Student: The target is a DUF982 domain-containing protein from Phyllobacteriaceae.

Target sequence: MIKNKFPMPVVIFVERLRTFTLIVTVTDASNFLFDNWPSNDSEQWTNAMKQCASADTGKSSIEDASVAFILAVETAGMRVDPTLSFYGH

Starting nanobody, numbered sequentially: DVQLQASGGGSVQAGGSLRLSCVASQNISDFYILGWYRQVPGSQRERVALILGDKLKYAGSVEGRFTISRDNAKNSIYLQMNNLKPEDSAVYYCRAMGSDSYWGQGTQVTVSS

Modelled complex:
């Protein structure tokens, strides 16, 4: 069973690599945040990392971590692809 | 207000080791994220190592050489730095993130060849 799975996967287009990255879990999100920001001073990045850590310890919801993560990604100017989130309506 | 006091920096030859310490004025168990960053003059501060809840993450350039740890009883965060290289020379800052985010004042690490 996949632990701390997001309610819906987040698909991000990484312009540098010209490829899509699939984020399924809170751990996937925190790894992406760590690896893909050259600066860690943004409020959105800090909040996303905090929410991921809090969700991993059970102190907050996985949904809140997902919302904070998406905000950080979009604020950084990366493209979130919502197509997969509608599959299986 | 949380204060973080970093220490343990110094000068060392390449291949040497240093252990950095950061003492917090509050229980470090109150923070979601604990970590060490470093900065070379003229560059942005970069992430070196983080404790994320119960997980550890390292920058690729230090993985296998550096170990982050904590001692809750001493309200302390540590960075064990082994096999140091001149490229590791920087000011090292500890950071604690809870409801707010706090930085230590930094400790200089200088690695000579």
């Amino acid at each position: 069973m996949i632990k701390n799975k997001f309610p819906m996967p987040v698909v991000i287009f990484v312009e540098r690599l010209r490829t899509f990255t699939l984020i399924v879990t809170v751990t996937d999100a925190s790894n992406f945040l760590f690896d893909n920001w050259p600066s860690n001073d943004s409020e959105q990045w800090t909040n996303a990392m905090k929410q991921c850590a809090s969700a991993d310890t059970g102190k907050s919801s996985i949904e809140d971590a997902s919302v904070a993560f998406i905000l950080a990604v979009e604020t950084a100017g990366m493209r979130v692809d919502p197509t997969l989130s509608f599959y299986g309506h | 207000d949380v204060q973080l006091q970093a220490s343990g920096g110094g000068s060392v030859q390449a291949g040497g080791s240093l252990r950095l310490s950061c003492v917090a004025s509050q229980n470090i168990s109150d923070f979601y994220i604990l970590g060490w960053y470093r900065q070379v003059p003229g560059s942005q501060r970069e992430r070196v190592a983080l404790i994320l809840g119960d997980k550890l993450k390292y920058a690729g350039s230090v993985e296998g050489r550096f170990t982050i740890s904590r001692d809750n009883a001493k309200n302390s965060i540590y960075l064990q730095m082994n096999n140091l290289k001149p490229e590791d020379s920087a000011v090292y800052y500890c950071r604690a993130m809870g409801s707010d985010s706090y930085w230590g004042q930094g400790t200089q690490v200088t690695v000579s060849s």

Tutor: Every structure and binding outcome here is a computed prediction, with nothing measured.

Student: The first mutant combines the nanobody swaps L50Y and S99H. How does it fare?

Tutor: Predicted affinity hardly moves. In CDR2, Y50 keeps leucine's contact with target F34 and adds W45 and M49. In CDR3, H99 gains a backbone hydrogen bond to target K50. The extra contacts bring no net benefit, so the starting design remains the current lead.

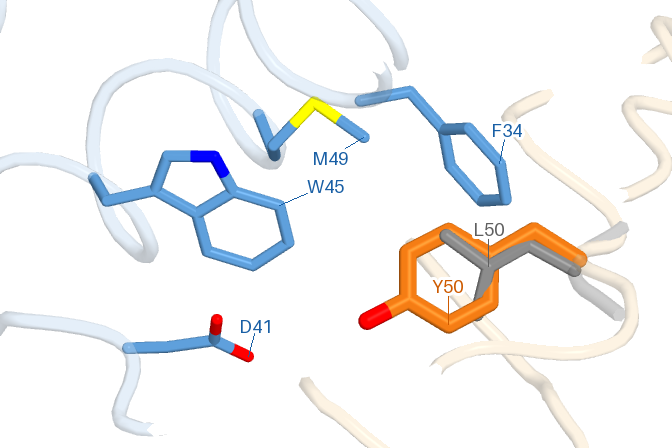
L50Y near target F34, W45 and M49, with the old side chain gray, the new one orange and target residues blue. Each close-up shows one of several predicted models, with close polar atoms joined by dashes; some don't hold up in repeat predictions, and the text doesn't count them.

Student: What about M97I with S99D, both in CDR3?

Tutor: The pair is predicted to boost binding and becomes the current lead. M97 only grazed target T46, whereas branched I97 rests against T46 and K50. D99, like serine, hardly reaches target K50. Better packing is a plausible cause, though the swaps aren't separated.

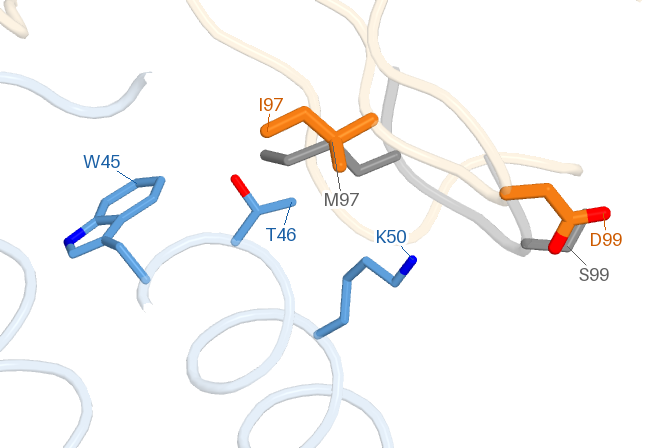
M97I and S99D with target W45, T46 and K50.

Student: And I97S on top of that?

Tutor: Predicted affinity falls steeply. Small, polar serine loses target K50 and only brushes T46, suggesting that this spot needs isoleucine's nonpolar bulk. I97 stays.

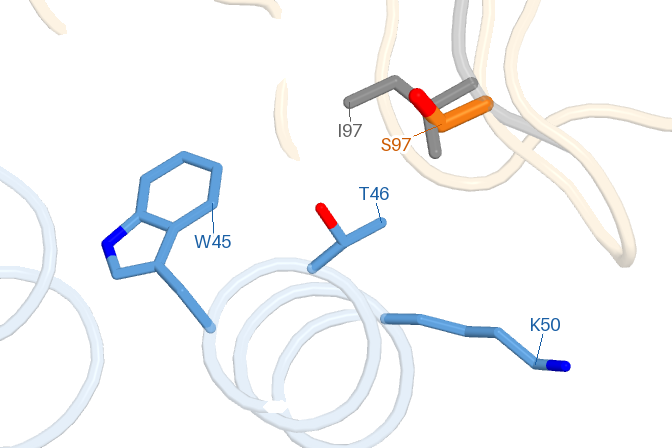
I97S beside target W45, T46 and K50.

Student: What does L52A do in CDR2?

Tutor: It is favored by the calculation and joins the current lead. Leucine lay against target M49 and A53, which alanine merely skims. However, framework Y37 now meets target D41, and framework R47 gains contacts with target P38 and S39. Removing bulk may let the nanobody settle better.

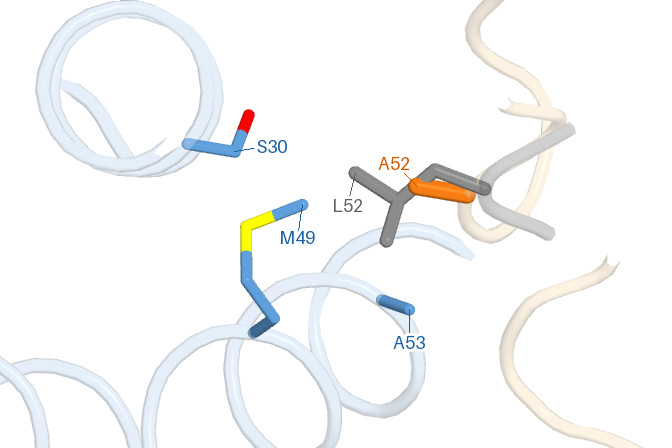
L52A with target S30, M49 and A53.

Student: Suppose L50Y is paired with Y58F.

Tutor: That is predicted to destabilize the complex greatly, so neither is kept. Y50 again reaches target F34, W45 and M49, while position 58 stays marginal. Binder K57 trades its hydrogen bond to target S30 for a salt bridge with D35, and binder D54 and K55 lose contacts with target D56. CDR2 seems disturbed, but neither swap can be singled out.

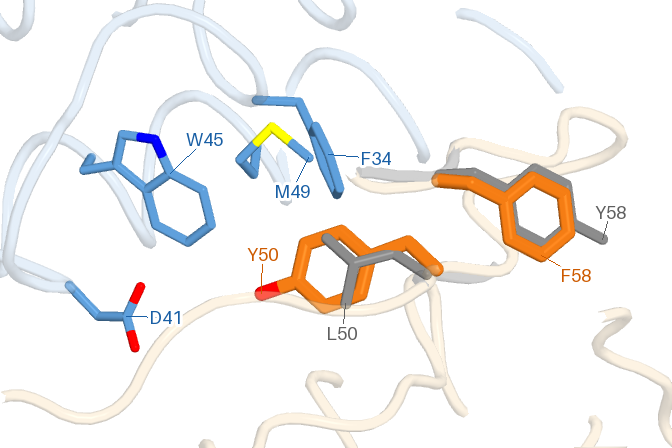
L50Y, from the mutant with Y58F, near target F34, W45 and M49.

Student: How about K55L, also in CDR2?

Tutor: It is predicted to diminish binding, so lysine stays. The salt bridge to target D56 gives way to a contact with S30, and binder K57 loses its hydrogen bonds to target S30 and N31. This polar edge probably suits leucine poorly.

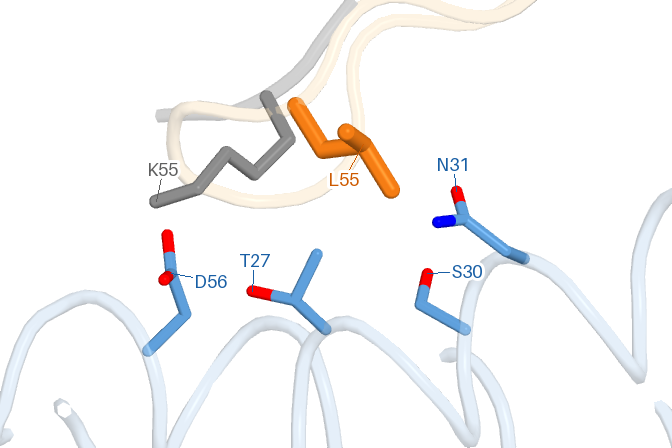
K55L among target T27, S30, N31 and D56.

Student: What happens with Y32E in CDR1?

Tutor: The calculation has no real preference. Tyrosine lay against target K50 and S54, and glutamate retains only K50. The ring appears dispensable, but the current lead is unchanged.

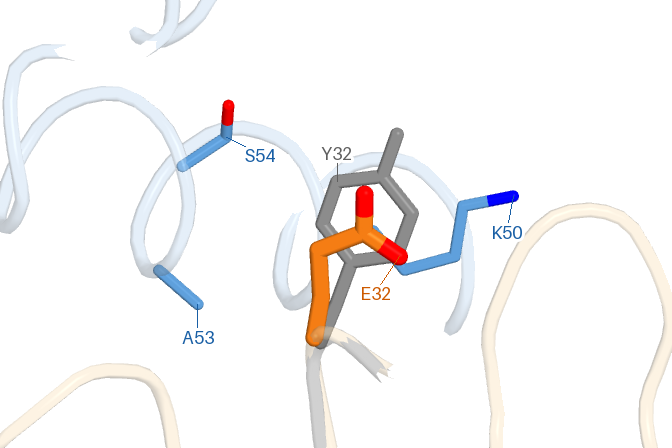
Y32E facing target K50, A53 and S54.

Student: And K57Q, in CDR2?

Tutor: Predicted affinity holds about level, and the swap isn't adopted. Glutamine preserves lysine's hydrogen bonds to target S30 and N31 and its contact with F34, while losing M49. A positive charge seems unnecessary here.

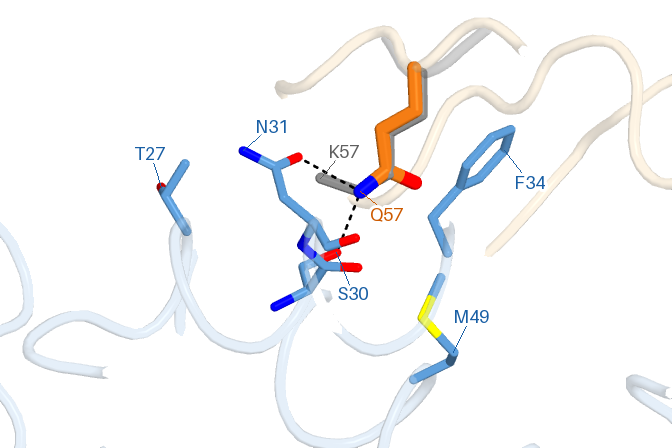
K57Q with target S30, N31, F34 and M49.

Student: What about K57R?

Tutor: It is disfavored by the calculation and dropped. Arginine keeps target N31 and F34 but loses S30 and M49, and binder R47, D54 and R95 each shed a contact. Its broad tip may fit less well, despite the matching charge.

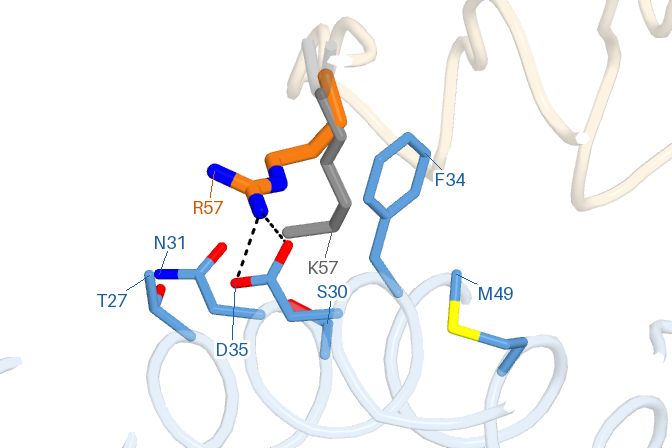
K57R near target S30, N31, F34 and M49.

Student: How do I33P in CDR1 and D54I and K57H in CDR2 do together?

Tutor: Predicted affinity drops sharply, and the current lead stands. P33 still meets target M49 and K50, but I54 lacks the backbone hydrogen bond to target D56, and H57 retains only target F34. Those losses may outweigh removing the repulsion between binder D54 and target D56.

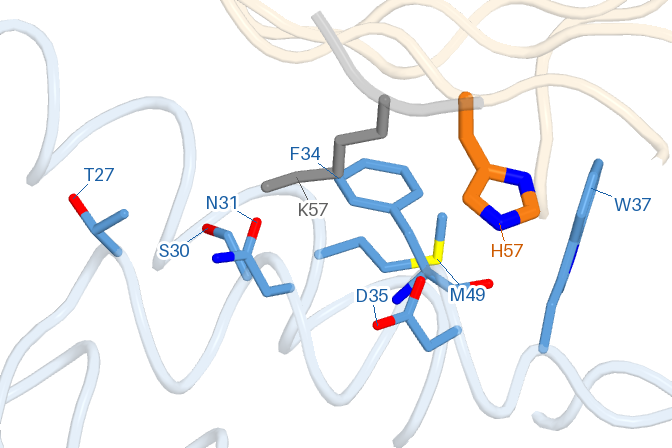
K57H, one of the mutant's swaps, near target S30, N31, F34 and M49.

Student: What of G53R and D54L in CDR2, with I97F?

Tutor: They are strongly disfavored by the calculation and discarded. Positions 53 and 54, formerly beside target D56, lose steady contact, and F97 meets target W37 and T46 but leaves K50. The nanobody shifts, breaking its R47 hydrogen bond to the backbone of target F34. Added bulk at either site could be responsible.

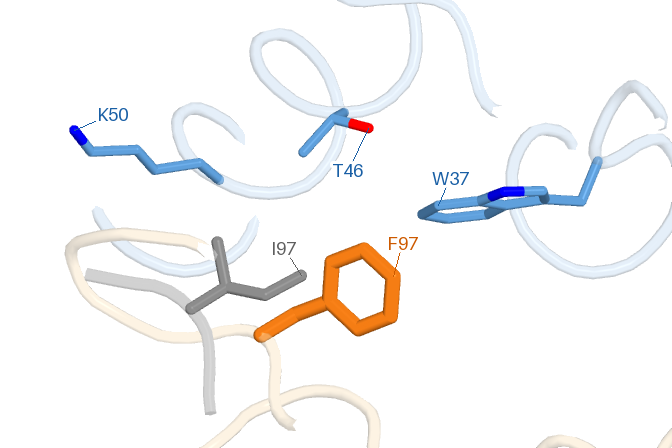
I97F, one of the mutant's swaps, with target W37, T46 and K50.

Student: And G53S, D54P and Y58R, all in CDR2?

Tutor: This mutant is predicted to diminish binding severely and is set aside. R58 goes from tyrosine's faint touch on target F34 to contacts with N31 and F34 and a salt bridge with D35. But S53 and P54 lose the target, the nanobody moves, and its R47 lets go of target F34. Replacing flexible glycine and adding rigid proline may reshape the loop.

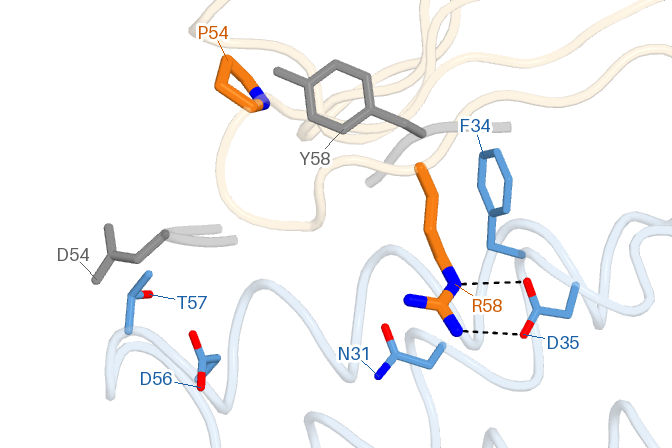
Y58R and D54P with target N31, F34, D35 and D56.

Student: What does L50R do alone?

Tutor: Predicted affinity falls, so leucine stays. Arginine keeps the contact with target F34 and adds a hydrogen bond to its backbone, but the nanobody is displaced, pulling its Y32 and I33 off target K50. A long, charged side chain may be awkward on this aromatic patch.

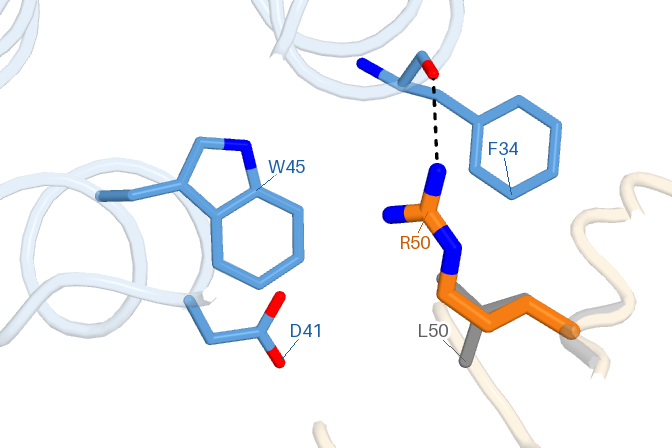
L50R near target F34, D41 and W45, with the old binder laid onto the new pose.

Student: Next is Y32F, with I97G and G98P in CDR3.

Tutor: The combination is predicted to destabilize the complex markedly and isn't kept. F32 exchanges target S54 for A53, and G97 has no lasting contact. P98 lies against target T46 and K50 but lacks glycine's backbone hydrogen bond to K50. Losing isoleucine could account for much of this, judging by I97S.

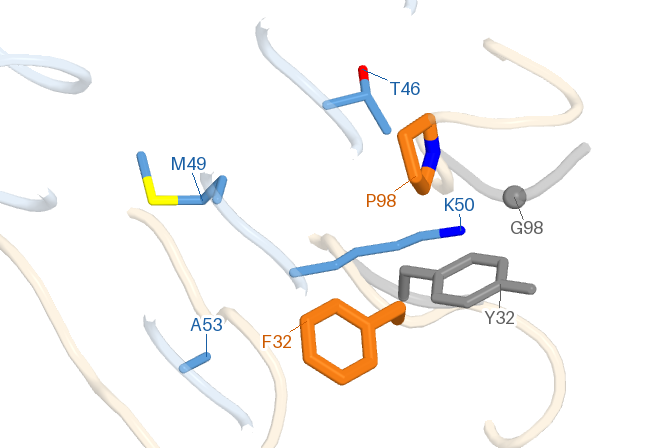
Y32F and G98P near target T46, K50 and A53, with the old binder laid onto the new pose.

Student: What about Y32D, I33V and K57L?

Tutor: Together they are predicted to stabilize the complex, and they become the current lead. D32 keeps target K50, gives up S54 and forms a salt bridge with K59. V33 keeps target M49 but loses K50. L57 forgoes lysine's hydrogen bonds yet still lies against target S30, F34 and M49. Charge pairing and a nonpolar fit could both help, but no swap is isolated.

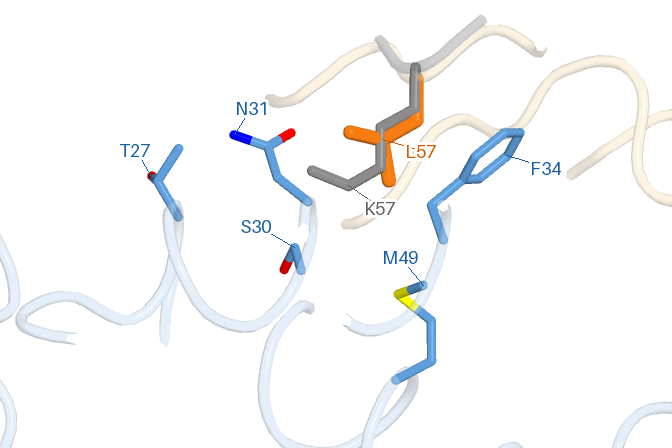
K57L, one of the mutant's swaps, with target S30, F34 and M49.

Student: And F31R in CDR1, with G53N and L57P?

Tutor: Predicted affinity plunges, so none carries forward. R31 and N53 make firmer contacts than before, with target S54 and K59 and with T57 respectively. However, P57 abandons target S30, F34 and M49, and binder D54 loses its backbone hydrogen bond to target D56. Lost packing and a distorted CDR2 are both plausible causes.

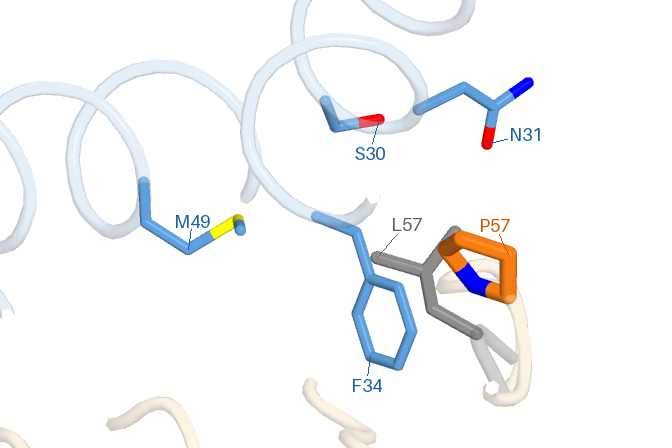
L57P, one of the mutant's swaps, near target S30, N31, F34 and M49.

Student: How does K55R compare?

Tutor: The calculation rates it about equal, and lysine is retained. Arginine stays against target T27 and replaces the salt bridge to D56 with a hydrogen bond to N31. That bridge seems replaceable when another polar contact takes over.

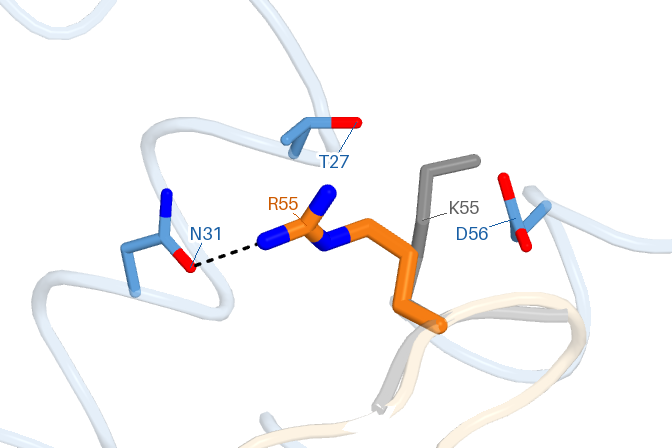
K55R among target T27, N31 and D56.

Student: Which design is best overall?

Tutor: The one carrying Y32D, I33V, L52A, K57L, M97I and S99D. It is predicted to bind far better than the start, with a confidently modelled interface.

Final sequence: DVQLQASGGGSVQAGGSLRLSCVASQNISDFDVLGWYRQVPGSQRERVALIAGDKLLYAGSVEGRFTISRDNAKNSIYLQMNNLKPEDSAVYYCRAIGDDSYWGQGTQVTVSS

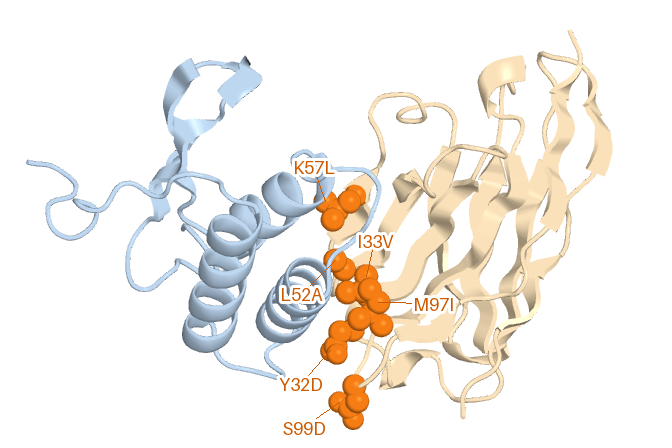
The final complex, with the target pale blue, the binder pale orange and the side chains that differ from the start as orange spheres.

Student: So what does this target want from a binder?

Tutor: The predictions favor moderately sized nonpolar side chains against its helices: binder I97 on target T46 and K50, V33 on M49, L50 on F34 and W45, and L57 on S30, F34 and M49. Alanine is preferred to leucine at binder position 52.

Polar contacts surround that core. Binder D32 pairs with target K59, and position 55 favors lysine or arginine over leucine. Binder R47 grips the backbone of target F34, W37 and P38, and joins binder Y37 and R95 around target D41, though these three were never varied.

The calculations argue against shrinking binder position 97 or placing arginine at 50 or 57. Every mutant that replaces G53 or D54, or introduces proline, is also strongly disfavored, although those swaps always come with others. Above all, the predictions favor preserving the overall fit, since a new local contact often comes with losses elsewhere.